Researcher: The target is an ACT domain-containing protein from Rhodospirillales: MSLTPFRSAATEPQSSTACFSVHAVADAGVMPRVMEAFAKRGLVPTTWYSTVRNVQRDDLQIDIQVRDMHHDQREKLAAALRRIVGVEVVLTAEKDAVALSA

The starting minibinder is: DEEDEDEDEEDEEFIKNMLKIYKIMQDNDIKQYKQLKKKMKENGEISEEEIQQLYDFWKEWKKYFKDILEKRAKKQ

Folding the sequences together gives this model.
Amino acid sequence: MSLTPFRSAATEPQSSTACFSVHAVADAGVMPRVMEAFAKRGLVPTTWYSTVRNVQRDDLQIDIQVRDMHHDQREKLAAALRRIVGVEVVLTAEKDAVALSA
Amino acid sequence: DEEDEDEDEEDEEFIKNMLKIYKIMQDNDIKQYKQLKKKMKENGEISEEEIQQLYDFWKEWKKYFKDILEKRAKKQ
Repeated sequence: MSLTPFRSAATEPQSSTACFSVHAVADAGVMPRVMEAFAKRGLVPTTWYSTVRNVQRDDLQIDIQVRDMHHDQREKLAAALRRIVGVEVVLTAEKDAVALSA
Repeated sequence: DEEDEDEDEEDEEFIKNMLKIYKIMQDNDIKQYKQLKKKMKENGEISEEEIQQLYDFWKEWKKYFKDILEKRAKKQ
């Protein structure tokens, strides 16, 4: 029985982070188009990692995190990202620290 | 499919947001580039050609990025 913890709601901020993993061809025009999708919605990510995982195969991966994104916004943005020419896969998830306190 | 919205005010905000994202990306790209060059010298997991291709990719998309911003700024 370890559910009595020193658990204070004030020390667990209710922050949820939307995560996106975009897999695309390594075409130079893809990167700015992905940036546009966030910028036009007024979203400024807190994390943006991009790498070319297989340089000779032109495989671009972009990992993005945005704080406090509503679930509907996250799903709409993921759909918009999937429509970008050159984008092959978009994975999205919510990274929620609150889930650890259940 | 036509979401016809008047975006004149949003163009300035869009450009501001694009520049903020660019700064974040550029900082991360520079850090990644340095780490990859270090790995190449220490153990050879990454070839010089692969690092050069990454550098060339970074230069190319930055040109596209500037073009996009200039087109939005020329809205009149």

Modeller: All structures and binding outcomes here are computed predictions, not laboratory measurements.

Researcher: Is the first trial, with binder replacements M25V, D29N, Q32T and Y64E, a gain, a loss or neutral?

Modeller: A large predicted loss, with no reliable placement on the target. Originally, binder Met25 touches target Met31, Met35 and Trp48, binder Gln32 hydrogen-bonds to target Ser50 and Thr51, and binder Tyr64 covers target Ala28 and Gly29. No single replacement can be blamed. The starting design remains the template, the best design so far.

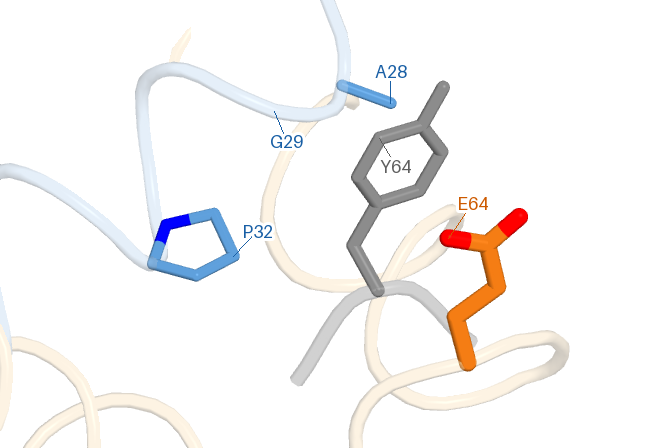
Y64E overlaid on the template's pose near target Ala28, Gly29 and Pro32, with the old side chain gray, the new orange and target residues blue. The close-ups each come from a single predicted structure, whose polar contacts are dashed; the discussion ignores those that don't recur across predictions.

Researcher: Is binding worse or better with M18N?

Modeller: It is predicted to be far worse. Binder Met18, in the first helix, lies against Met35, Glu36 and Ala39 on a target helix. Asparagine yields no dependable pose, probably because a short polar group suits this largely nonpolar patch poorly.

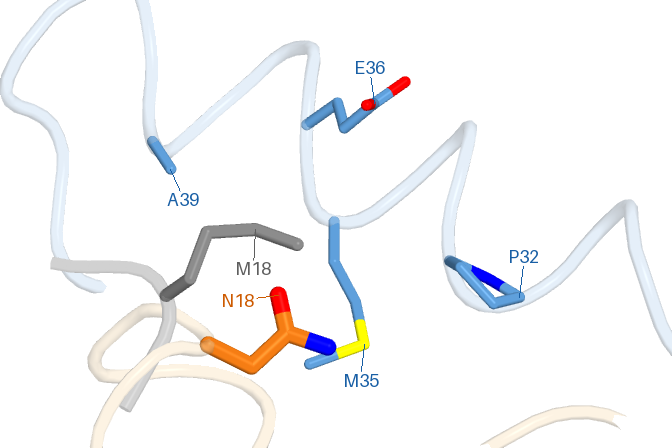
M18N overlaid on the template's pose beside target Pro32, Met35, Glu36 and Ala39.

Researcher: Suppose Q53K is introduced. What happens?

Modeller: Little change in predicted binding, so the template stays. Binder Gln53, in the second helix, touches target Val55. Lysine adds a hydrogen bond to that backbone and a salt bridge to target Asp58, but competition from water may offset both.

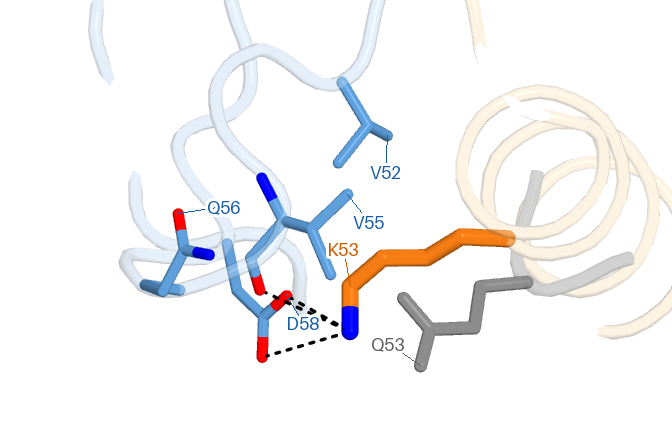
Q53K near target Val55 and Asp58.

Researcher: Does the I21Y variant bind less well than the template?

Modeller: Yes, far less well in the prediction. Binder Ile21 nestles among target Met35, Ala39, Pro45 and Trp48. Tyrosine leaves the placement uncertain, suggesting that its ring is too bulky for this hydrophobic pocket.

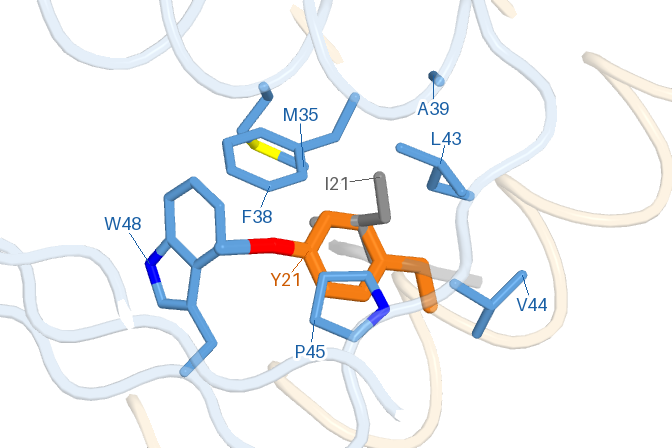
I21Y among target Met35, Ala39, Pro45 and Trp48.

Researcher: What do F14K, N17S, I24V and E60Q do to affinity?

Modeller: They sharply reduce predicted affinity, and no convincing complex forms. In the template, binder Phe14 rests on target Glu36, Ala39 and Lys40, while binder Asn17 hydrogen-bonds to the backbone of target Ala39. Disturbing these may matter more than changing the other two positions, which only graze the target.

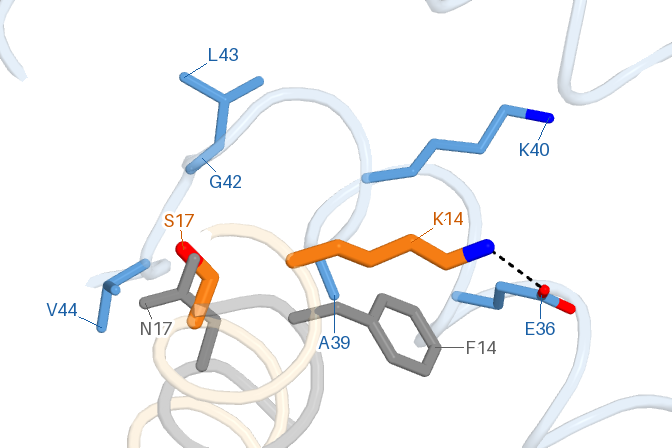
F14K and N17S near target Glu36, Ala39, Lys40 and Val44.

Researcher: Do E50D, Q53L, L54M and F57N strengthen binding?

Modeller: No, modelled binding is much weaker, with no trustworthy pose. Binder Phe57 normally spans target Ala26, Asp27, Ala28, Val52 and Leu60. Asparagine probably cannot fill that space, though this trial does not isolate it.

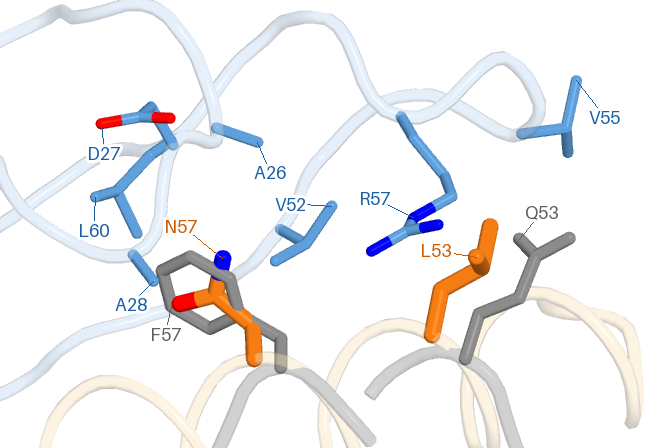
F57N and Q53L near target Ala28, Val52, Val55 and Leu60.

Researcher: How would you label Y64H: gain, loss or neutral?

Modeller: Neutral, by prediction. Histidine keeps the tyrosine's contact with target Ala28 and drops the one with target Gly29, which therefore seems dispensable.

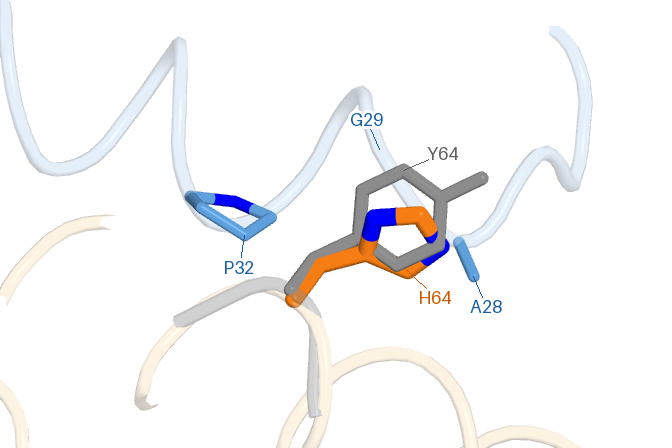
Y64H beside target Ala28, Gly29 and Pro32.

Researcher: Is binding worse or better with M25V alone?

Modeller: Predicted binding is better, and this becomes the template. Binder Val25 keeps target Met35 and Trp48 but gives up target Met31, which binder Phe57 now reaches. Binder Asn28 also gains a hydrogen bond to the backbone of target Ser50. The compact side chain may let its neighbours settle closer. The first trial's loss thus seems to involve its other replacements.

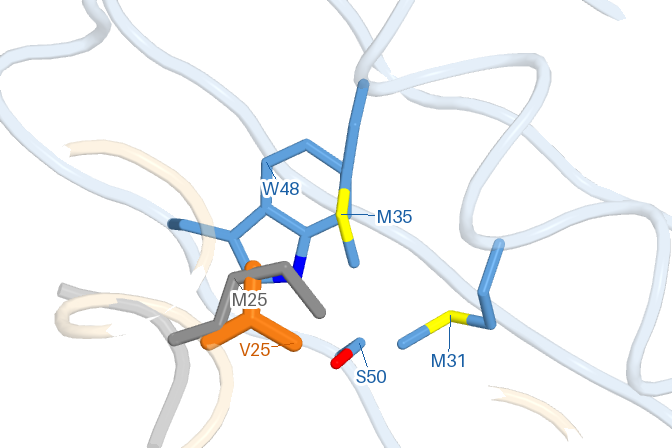
M25V among target Met31, Met35, Trp48 and Ser50.

Researcher: What would happen with N28A?

Modeller: Computed binding hardly changes. Binder Asn28 touches target Tyr49 and hydrogen-bonds to target Ser50, whereas alanine only brushes target Trp48. A new hydrogen bond from binder Gln32 to target Tyr49 may compensate. The template keeps asparagine.

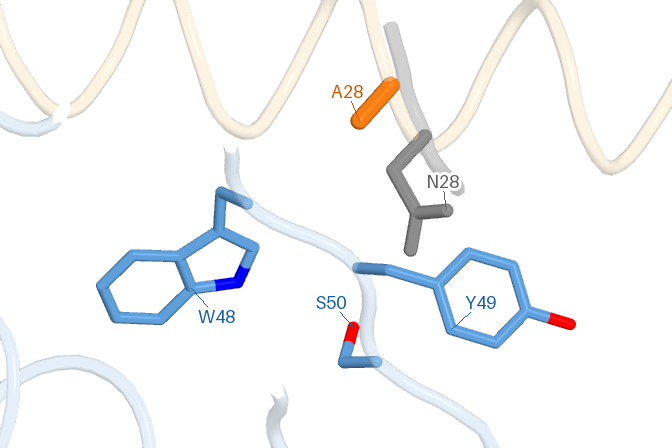
N28A beside target Trp48, Tyr49 and Ser50.

Researcher: Does a variant with F14M, I21F, E60Q and I68M bind less well?

Modeller: Yes, it is predicted to bind far less well. Both methionines retain their predecessors' partners, binder Gln60 stays marginal, and binder Phe21 trades target Val44 for Phe38. The contacts do not explain so large a drop, although the ring might strain the pocket.

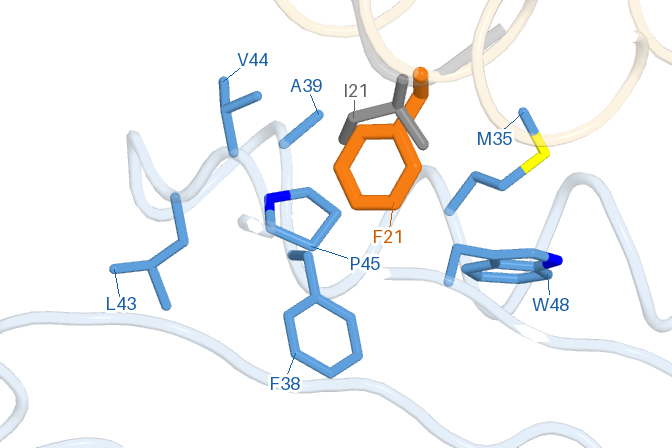
I21F among target Met35, Phe38, Val44 and Trp48.

Researcher: What does E50M do to affinity?

Modeller: It leaves predicted affinity about where it is. Binder Glu50 scarcely reaches target Val55, and methionine makes no lasting contact, so it apparently has nothing to bury itself against.

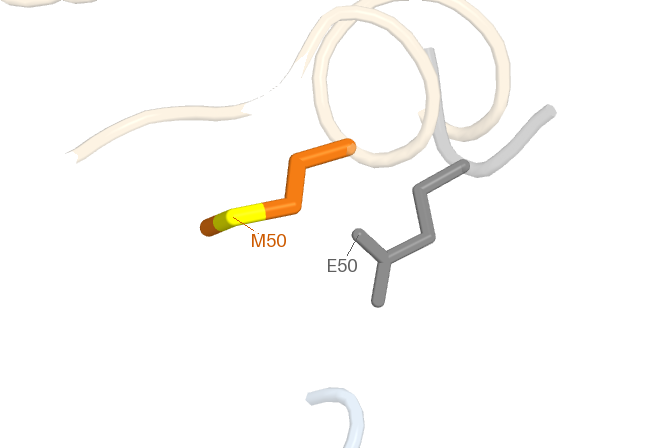
E50M, with no target residue close enough to draw.

Researcher: Do M18V, E60V, F65M and I68L strengthen binding?

Modeller: No, expected binding falls steeply, and the pose is unresolved. In the template, binder Met18 and Phe65 both press on target Met35, and binder Ile68 meets target Pro32 and Glu36. All the replacements are nonpolar, so hydrophobicity without a matching shape seems insufficient.

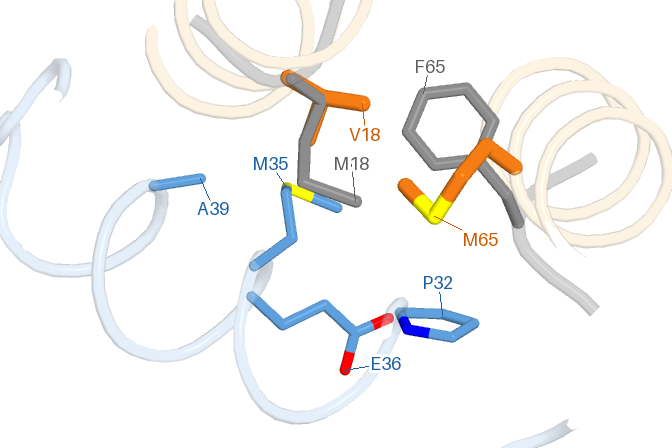
M18V and F65M near target Pro32, Met35, Glu36 and Ala39.

Researcher: Is Y64F a gain, a loss or neutral?

Modeller: Neutral in the prediction, and it is not kept. Phenylalanine still covers target Ala28 and Gly29 and adds Pro32. The tyrosine hydroxyl appears unnecessary.

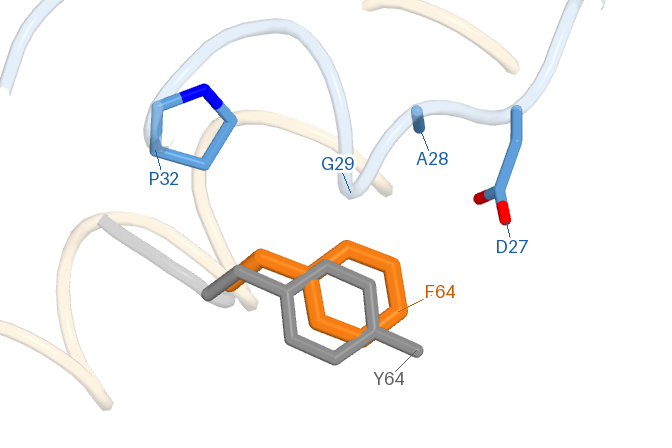
Y64F beside target Ala28, Gly29 and Pro32.

Researcher: Is binding worse or better with E60M?

Modeller: Neither, as modelled. Methionine turns the glutamate's glancing touch on target Ala28 into firmer packing, but perhaps buries too little surface to matter.

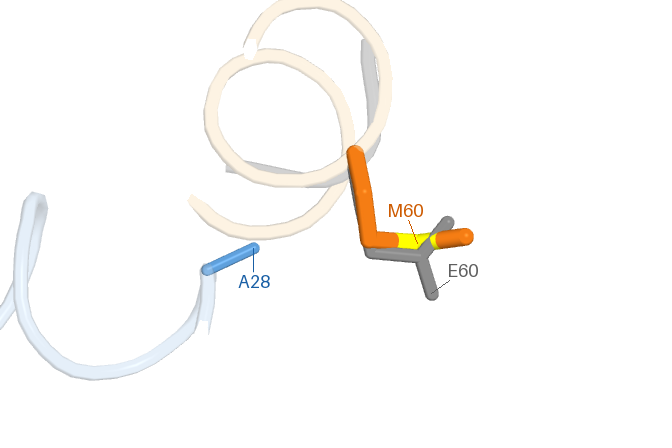
E60M beside target Ala28.

Researcher: Suppose N28S, L54Y, F57M and Y64F come together. What follows?

Modeller: Binding is expected to weaken. Binder Met57 keeps target Ala28, Val52 and Leu60 but loses the ring's contacts with Ala26, Asp27 and Met31. Binder Tyr54 still meets target Val52, and binder Ser28 hydrogen-bonds to target Trp48 instead of Ser50. Y64F alone is neutral, and the lost ring is a plausible but unproven cause.

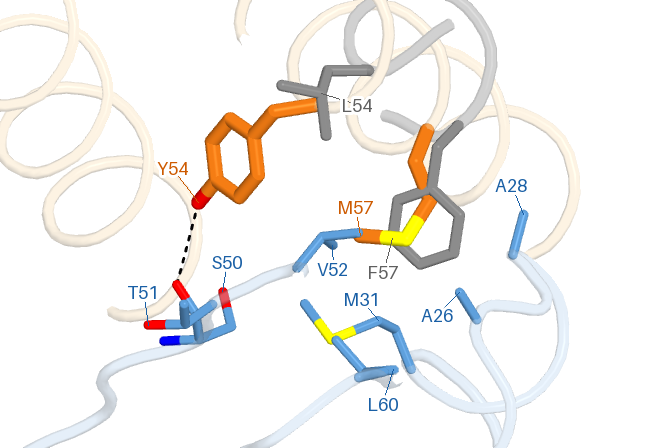
F57M and L54Y near target Ala26, Ala28, Met31, Val52 and Leu60.

Researcher: With I21K, E50K, L54A and F65I, does the design bind less well?

Modeller: Yes, predicted binding is far poorer, with no settled arrangement. Binder Lys21 would put a charge in the hydrophobic pocket, while binder Ala54 and Ile65 would offer less surface to target Val52 and Met35, respectively. Any of these could contribute.

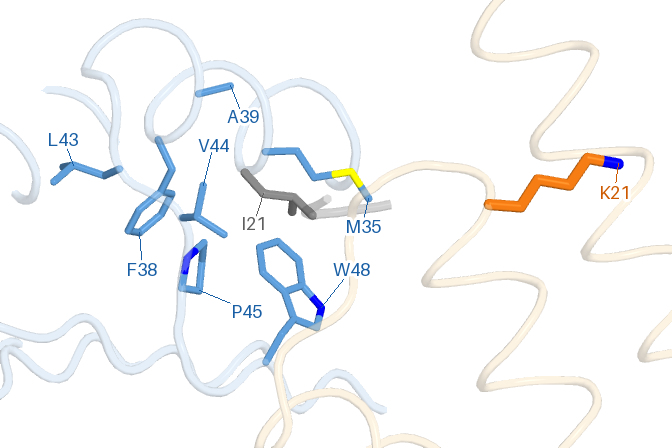
I21K overlaid on the template's pose among target Met35, Ala39, Pro45 and Trp48.

Researcher: What do I21L, D29S, L54T and E60D do to affinity?

Modeller: They reduce computed affinity. Binder Leu21 exchanges target Val44 for Phe38, and binder Thr54 loses the leucine's hold on target Val52. The other two positions have little contact to lose, so altered nonpolar packing is the likelier explanation.

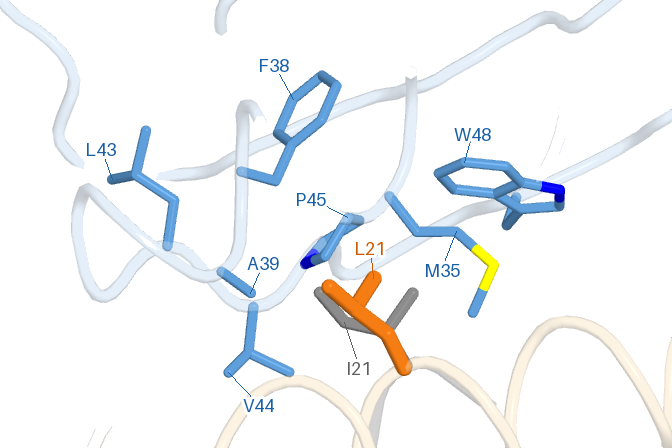
I21L among target Met35, Phe38, Val44 and Trp48.

Researcher: Do M18F, I21Y, F57L and E60K strengthen binding?

Modeller: No, predicted binding is much weaker, and the binder's placement is in doubt. Binder Met18 and Ile21 both lie against target Met35 and Ala39, where two rings may be crowded, and binder Leu57 would offer less surface than phenylalanine around target Ala28 and Val52. I21Y alone gives a large predicted loss on the earlier template, so it probably contributes here.

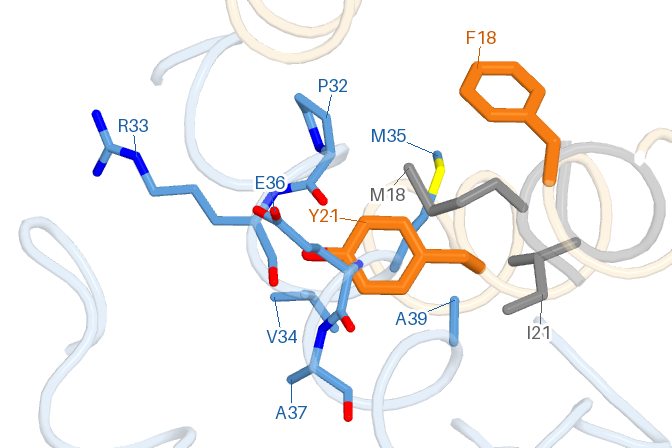
I21Y and M18F overlaid on the template's pose near target Pro32, Met35, Glu36 and Ala39.

Researcher: Is the variant with F14I, M18L, I24L and I68L a gain, a loss or neutral?

Modeller: A predicted gain, and all four enter the template. Binder Leu24 reaches target Pro45 and Thr47 as well as the isoleucine's partner, Trp48. Binder Leu18 and Leu68 preserve the earlier contacts, while binder Ile14 keeps target Ala39 and Lys40 but loses Glu36. In a binder loop, Asp8 now touches target Lys40, and Glu9 meets target Gly42 and forms a backbone-to-backbone hydrogen bond with target Lys40. Wider coverage may explain the gain, but no replacement earns the credit alone.

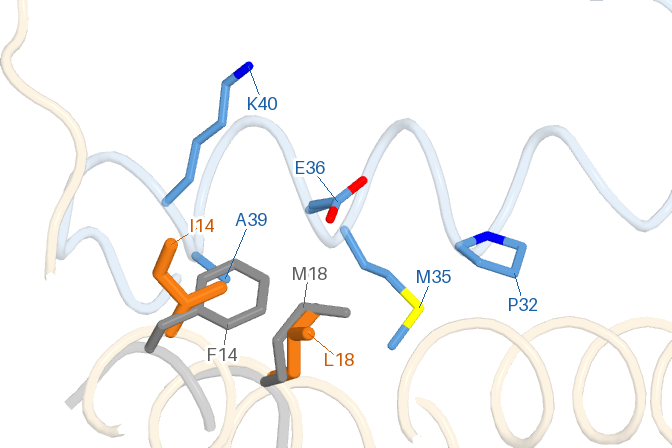
M18L and F14I near target Met35, Glu36, Ala39 and Lys40.

Researcher: Which design is best overall, and what does this target want?

Modeller: The best carries F14I, M18L, I24L, M25V and I68L, and is predicted to bind far better than the start, with a confidently modelled interface: DEEDEDEDEEDEEIIKNLLKIYKLVQDNDIKQYKQLKKKMKENGEISEEEIQQLYDFWKEWKKYFKDLLEKRAKKQ

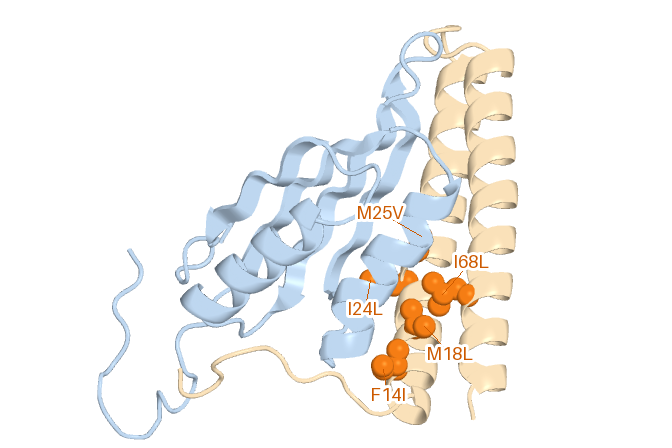
The final complex, with the target pale blue, the binder pale orange and the changed side chains as orange spheres.

The predictions favor closely fitted aliphatic side chains on the binder's first helix: Leu18, Ile21, Leu24 and Val25 over the target surface around Met35, Ala39, Pro45 and Trp48. On the second helix, they favor keeping binder Phe57 against target Ala28, Val52 and Leu60, with binder Leu54 alongside, though that evidence comes from combined replacements. Binder Trp61 and Phe65 cover target Met35, and binder Asn17 and Gln32 hydrogen-bond to the target backbone, but none is tested alone.

The predictions disfavor a small polar residue at binder position 18 and an aromatic ring, or probably a charge, at 21. Single replacements at binder positions 28, 50, 53, 60 and 64 change little, even when they add contacts, so the fit of the hydrophobic centre appears to matter most.